Substitutions in a minibinder against CH082

The target is the CH082 protein from Gnathostomata.

Target sequence: QLFLDDSKMKNFITCFKDLQFLVTFFSRLRPNRSGRYEASFPFLSPCGRERNFLRCEDRPVVFTHLLAAGSGSPRLSYCGGGEALAVPFEPERLLPLATNGRLYHPAPERAGGVGLVRSALAFELSACFEYPPGASAVPSHVHWQGQRLPLTMDLAPLLLAAPQL

Starting binder, the first template: GSDFKKFFRELARELKRRFDFDPEDVIKVMVPMREVLRYLQENDPEARGYELVSLIELYEDEDGNLKLKVEFELEKV

In silico complex, binder last:
């Protein structure tokens, strides 16, 4: 049951369920340069006169599913948006970050250019990594669809530049 | 203050009356709130001095599910 107190409503926690809202929200997401809430909410999704300020622990784009492609390359869908919120899967640009144990992939530039691969999907994709001899925690290649691809590591500068909480 | 609080209470009554509201579905709340605010602004000049602001936190819970935590504010324009 929803309750209002003074000028604020109490927060509610839910899963992503409204596809149309999710597609609109994330398709318009951009850095918050509005002059308001910038210190705490690095992202903004405008919708008409309404402003939706967003913060997140890591990245606002969270990849949840690998979508099969018919004759083409697979796509990664993010934030519950299915095919409407998806990017081409680029396995050579996956970036495993040893300091936090997380996996990253390119995301739309308007949303910071890099997205987080959620834990369950990251575990599945990590099976495709090849490590150099020894005890290295950093893979050198990814094996995908019969190809051995060197990891590019080109996302690392974006992770260092991206805002945190 | 007190006028703003009164306005929010009216908005909440409209949301509850119009929708099968599930407090565990913040997105279901966000869409009806925007629709009701627009309706009030079309019919009440005092409401036109406000815009709806959402302060949203995206996080992953302990079970691995993505969640939104939302706080709504009405800001005077």
């Amino acid at each position: 049951q929803l309750f209002l107190d003074d000028s604020k409503m109490k927060n509610f926690i839910t899963c992503f369920k409204d596809l149309q809202f999710l597609v609109t929200f994330f398709s318009r997401l951009r850095p918050n340069r509005s002059g308001r809430y910038e210190a705490s909410f690095p992202f903004l999704s405008p919708c008409g006169r309404e402003r939706n300020f967003l913060r997140c622990e890591d990245r606002p784009v969270v990849f949840t599913h690998l979508l099969a492609a018919g004759s083409g390359s697979p796509r990664l869908s993010y934030c519950g948006g299915g095919e409407a919120l998806a990017v081409p899967f680029e396995p050579e640009r996956l970036l495993p970050l040893a300091t936090n144990g997380r996996l990253y992939h390119p995301a739309p530039e308007r949303a910071g250019g890099v997205g987080l691969v959620r834990s369950a999907l990251a575990f599945e994709l990590s099976a495709c990594f090849e490590y150099p001899p020894g005890a290295s925690a950093v893979p050198s290649h990814v094996h995908w669809q019969g190809q051995r691809l060197p990891l590019t590591m080109d996302l690392a500068p974006l992770l260092l530049a991206a805002p945190q909480l | 203050g007190s006028d703003f609080k009164k306005f929010f209470r009216e908005l909440a009554r409209e949301l509850k009356r119009r929708f099968d509201f599930d407090p565990e579905d913040v997105i279901k709340v966000m869409v009806p709130m925007r629709e009701v605010l627009r309706y009030l602004q079309e019919n009440d000049p005092e409401a036109r001095g406000y815009e709806l602001v959402s302060l949203i936190e995206l996080y992953e819970d302990e079970d691995g599910n993505l969640k939104l935590k939302v706080e709504f504010e009405l800001e005077k324009v």

All structures and outcomes here are computed predictions, and however plausible they seem, none has been measured.

Problem 1. What does L66F do in the binder's second strand?

Solution. It is predicted to be harmless, and the template stays. Leucine touches target Phe16 and Val62. In a shifted pose, phenylalanine keeps Val62 and trades Phe16 for Leu116 and Arg118, apparently an even exchange.

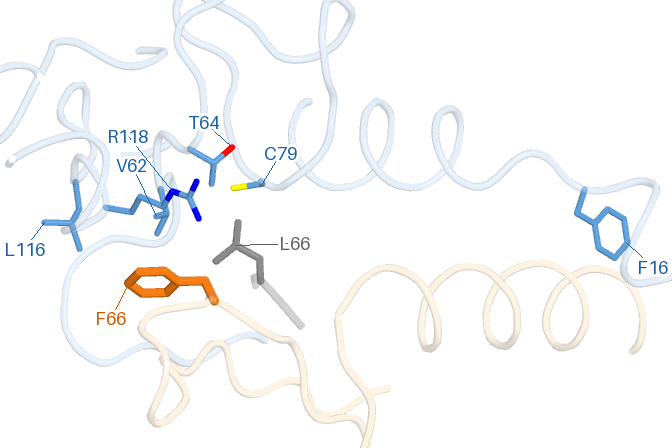
L66F near target Phe16, Val62, Leu116 and Arg118, with the old side chain gray, the new one orange and target residues blue. The close-ups each come from a single predicted structure, whose polar contacts are dashed; a bond that most other predictions lack is treated as absent in the text.

Problem 2. How does L74K fare in the same strand?

Solution. It ranks worse and is dropped. Leu74 has no lasting target contact, yet the lysine variant cannot be placed reliably. Contacts do not explain this; the charge may disturb the binder's fold.

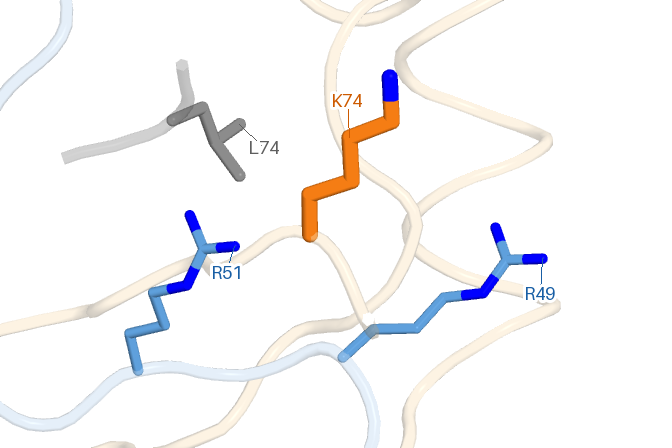
L74K laid onto the earlier pose, near target Arg49 and Arg51.

Problem 3. Does F8N, in the binder's first helix, matter?

Solution. Predicted binding is about the same, so the template stands. Phenylalanine rests against target Ser7, whereas asparagine only grazes nearby residues.

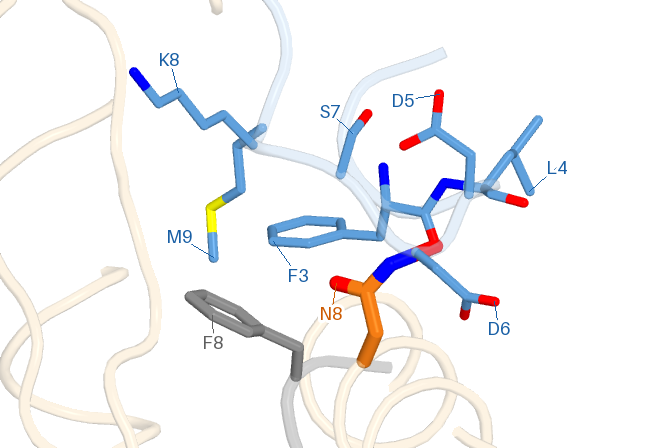
F8N beside target Phe3 through Met9.

Problem 4. What about the neighboring substitution F7E?

Solution. It ranks better and becomes the template. Neither side chain holds a target contact, but the pose moves: binder Glu14 and Leu15 reach target Met9, and binder Met30 meets target Asn52. The benefit therefore seems indirect.

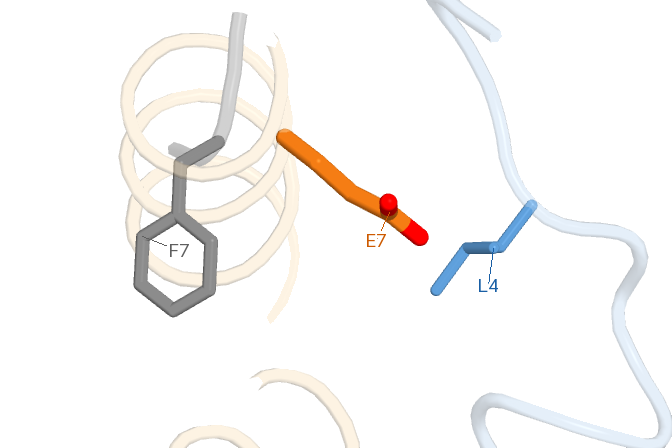
F7E near target Leu4, with the old binder laid onto the new pose.

Problem 5. What follows from P23Y+I56Y, in the second helix and first strand?

Solution. The pair is predicted to be harmless and is not kept. Tyr23 adds target Phe26 to proline's contact with Cys79, and Tyr56 adds target Asn52. Lost contacts with target Phe21 and Leu22 may offset these gains.

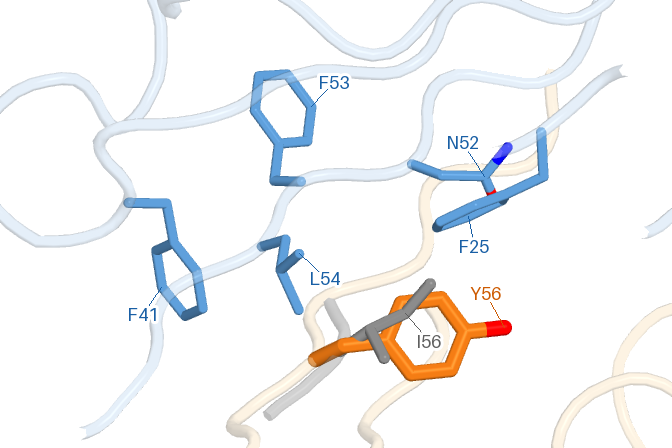
I56Y near target Phe25, Asn52 and Leu54.

Problem 6. How does R18N+S54Y compare with the template?

Solution. Predicted binding is weaker, and both are dropped. In the first helix, Asn18 loses arginine's salt bridge to target Asp6. In the first strand, Tyr54 lies against target Glu50 and Asn52 but lacks serine's hydrogen bond to Asn52. Either loss could matter.

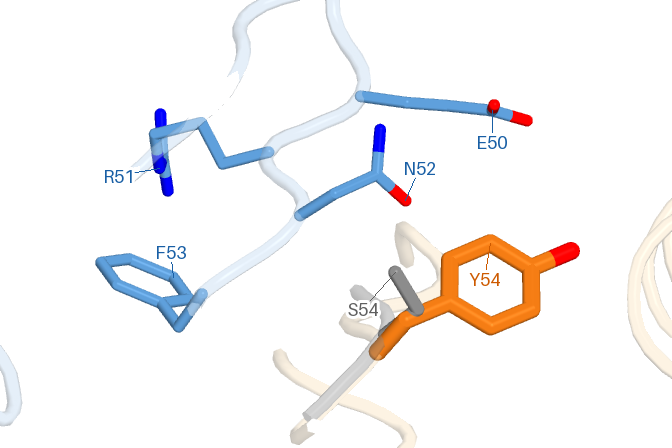
S54Y beside target Glu50 through Phe53.

Problem 7. What is the effect of L15T+L58V?

Solution. The pair is predicted to be harmful and is set aside. Thr15 gives up leucine's contacts with target Met9 and Ile13. In the first strand, Val58 keeps target Cys56 but misses Pro60 and Val62, and the pose shifts. Shorter side chains probably cover these nonpolar patches less well.

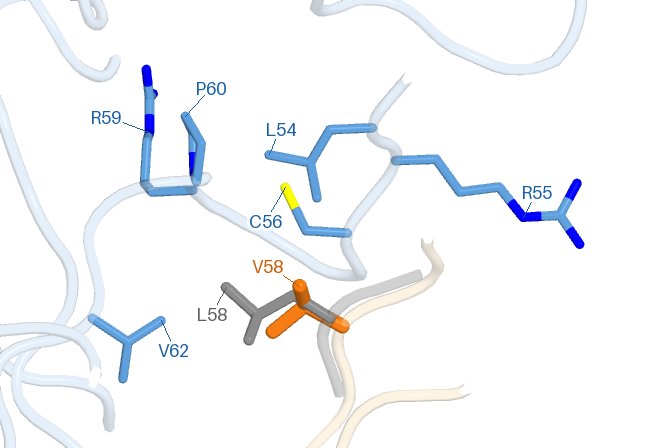
L58V near target Cys56, Pro60 and Val62.

Problem 8. Where does V36F+S54L rank?

Solution. It ranks worse, leaving the template in place. Binder position 36, in the second helix, touches target Phe12 either way. Leu54 has no hydroxyl to bond with target Asn52, and both it and binder Leu52 lose backbone hydrogen bonds to target Arg51, suggesting poorer strand pairing.

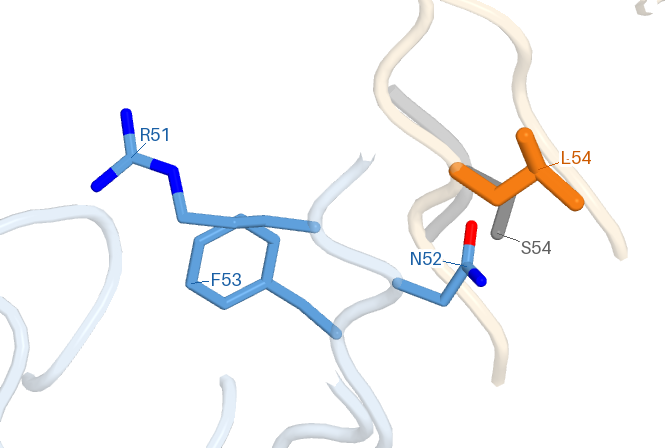
S54L beside target Arg51, Asn52 and Phe53.

Problem 9. What does P23F+E35R do in the second helix?

Solution. Predicted binding is stronger, and both enter the template. Phe23 retains target Cys79 and adds Phe26, while position 35 moves from target Cys15 to Phe12. Aromatic rings can accommodate another ring or arginine's long side chain, but this round cannot divide the credit.

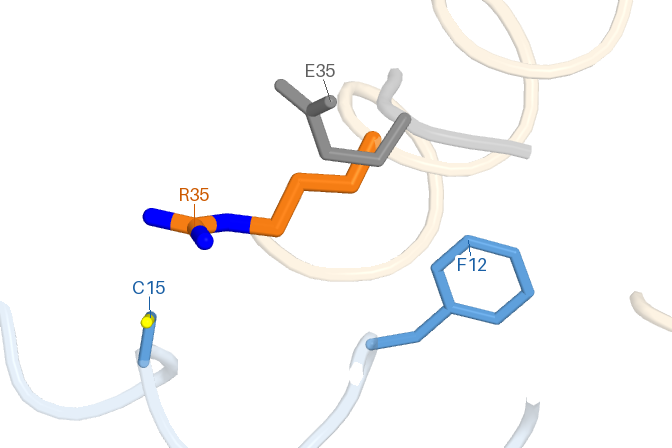
E35R near target Phe12 and Cys15.

Problem 10. How does E7D+E57H fare?

Solution. It ranks worse and is discarded. In the current template, Glu7 forms a salt bridge with target Lys8, and first-strand Glu57 forms one with target Arg55. Asp7 turns to target Gln1 and Leu2, while His57 touches Arg55 without pairing charges. Either missing bridge may contribute.

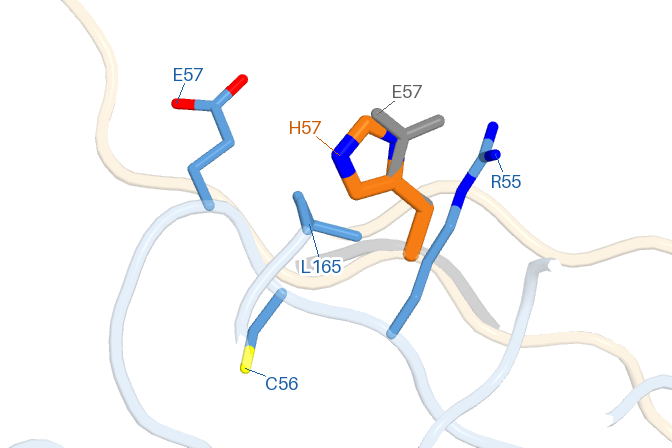
E57H near target Arg55, Cys56 and Glu57.

Problem 11. What happens with F23E+R35Y?

Solution. These substitutions are predicted to be harmful together, so neither stays. Glu23 leaves target Phe26 and Cys79, a nonpolar patch likely ill suited to a charge. Tyr35 keeps target Phe12 and adds Cys15, but contacts with target Lys8 and Ile13 disappear elsewhere.

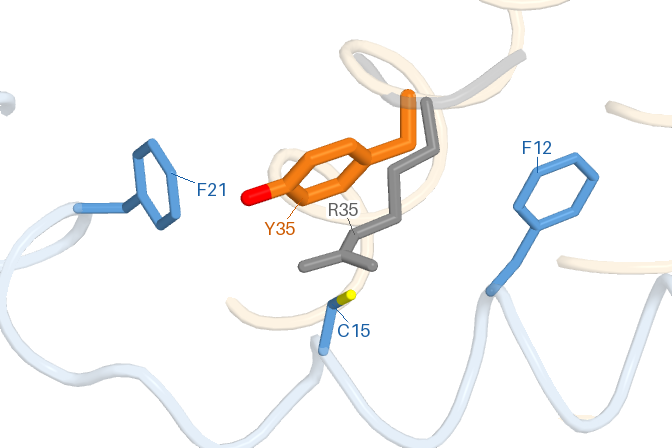
R35Y near target Phe12, Cys15 and Phe21.

Problem 12. How does the template respond to R34K+S54I?

Solution. Predicted binding is far weaker, and the pair is rejected. In the second helix, Arg34 lies against target Phe21 and forms a salt bridge with Glu50; lysine merely touches Glu50. Ile54 preserves the backbone pairing but loses the hydrogen bond to target Asn52. Both polar links may be important.

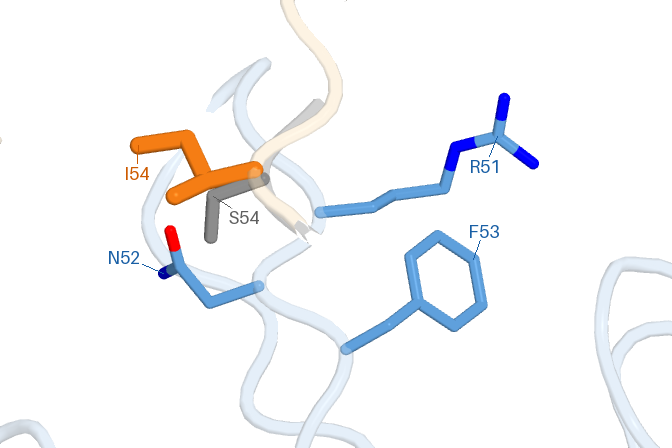
S54I beside target Arg51, Asn52 and Phe53.

Problem 13. Does E51H, in the first strand, change the ranking?

Solution. It ranks about the same, and the template holds. Histidine exchanges a salt bridge with target Arg51 for contact with Arg49, so that bridge appears dispensable.

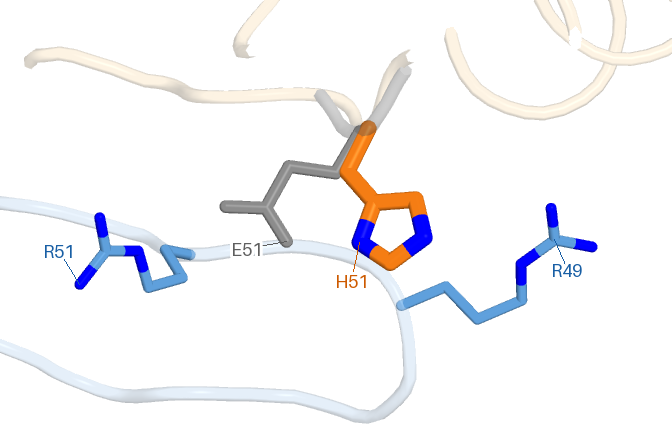
E51H near target Arg49 and Arg51.

Problem 14. What comes of K6D+R34H?

Solution. The variant ranks worse and is not kept. Binder position 6, in the first helix, has no lasting target contact in either form. His34 hydrogen-bonds to target Glu50 but loses the salt bridge and the Phe21 contact. As in round 12, arginine's reach and charged tip may be missed.

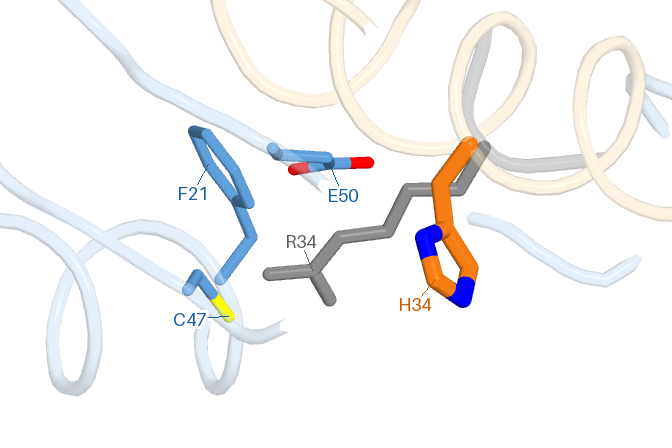
R34H near target Phe21, Cys47 and Glu50.

Problem 15. What does P32A+V53W do?

Solution. It is predicted to be helpful and becomes the template. In the first strand, valine touches only target Phe53, whereas tryptophan's broad ring also reaches Arg36, Tyr37 and Arg51. Ala32 keeps target Phe12, trades Ile13 for Phe16, and may suit the second helix better than proline. Binder Lys28 also gains a salt bridge to target Asp18. Either substitution could be responsible.

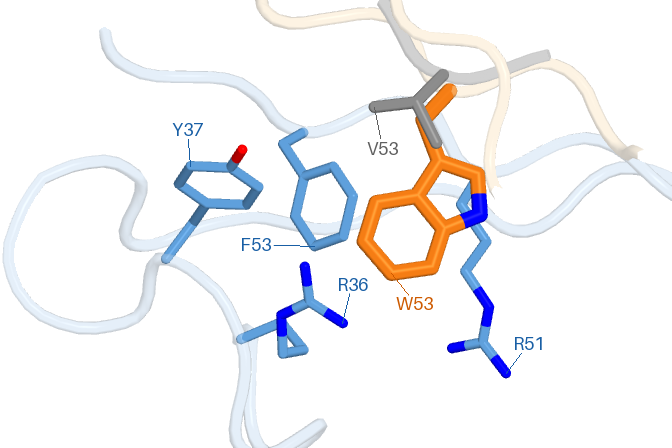
V53W among target Arg36, Tyr37, Arg51 and Phe53.

Problem 16. Where does W53Q+E57Q rank?

Solution. It ranks far worse and is dropped. Gln53 hydrogen-bonds to target Arg51 but loses Arg36 and Tyr37, and Gln57 replaces the salt bridge to target Arg55 with a hydrogen bond. These neutral bonds apparently cannot make up for the ring and charge together.

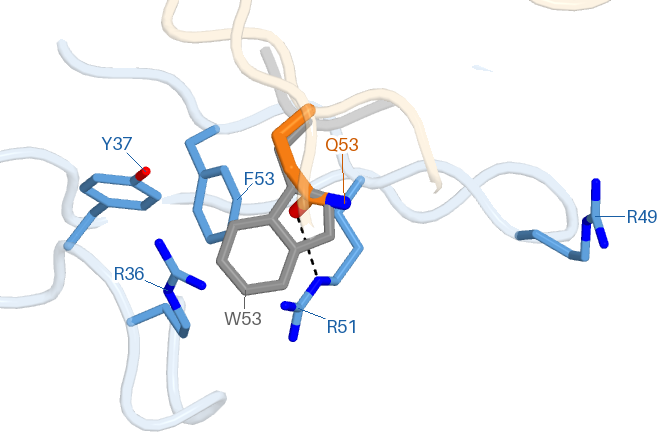
W53Q among target Arg36, Tyr37, Arg51 and Phe53.

Problem 17. What is the effect of L58M?

Solution. It is predicted to be harmless, and the template is unchanged. Methionine, also long and nonpolar, keeps leucine's backbone bonds and its contacts with target Cys56 and Pro60.

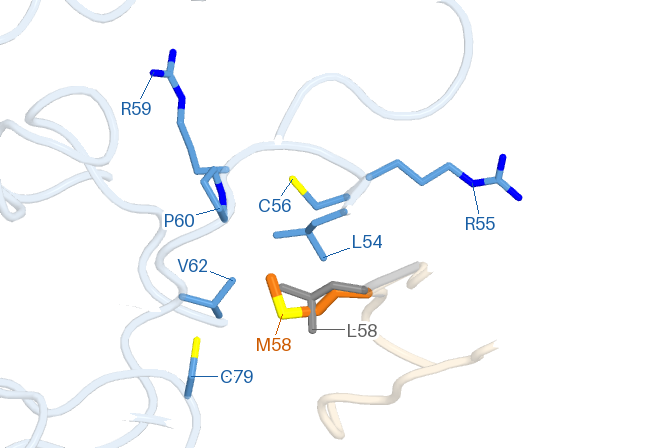
L58M near target Arg55, Cys56 and Pro60.

The best design is the template from round 15. It carries F7E+P23F+P32A+E35R+V53W, and its predicted binding is far stronger than that of the start.

Final binder: GSDFKKEFRELARELKRRFDFDFEDVIKVMVAMRRVLRYLQENDPEARGYELWSLIELYEDEDGNLKLKVEFELEKV

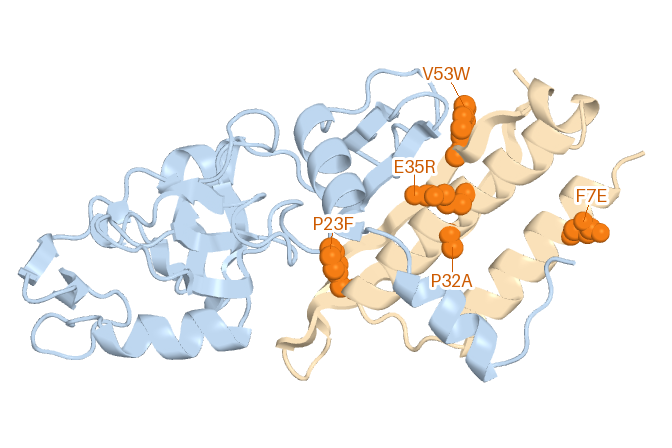
The final complex, with the target pale blue, the binder pale orange and side chains that differ from the start as orange spheres.

The predictions favor a binder strand that pairs backbone to backbone with target Arg51 through Glu57. Along it, they prefer a broad aromatic at binder position 53, a small hydrogen-bonding serine at 54 for target Asn52, an acid at 57 for target Arg55, and leucine or methionine at 58 for target Cys56 and Pro60.

In the binder's helices, they favor Leu15 against target Met9 and Ile13, Arg18 opposite target Asp6, and Arg34 spanning target Phe21 and Glu50. Binder Phe23, Ala32 and Arg35 cover the nonpolar surface formed by target Phe12, Phe16, Leu22 and Cys79. Glutamate is preferred to phenylalanine at binder position 7, while positions 8, 51 and 66 tolerate the substitutions tried.

The predictions disfavor lysine at binder position 74, bulky residues at 54, shorter ones at 15 and 58, an acid at 23, glutamine at 53, and loss of the salt bridges at 18, 34 and 57. Apart from the one at 74, these warnings come from paired substitutions, so each position's share remains an inference.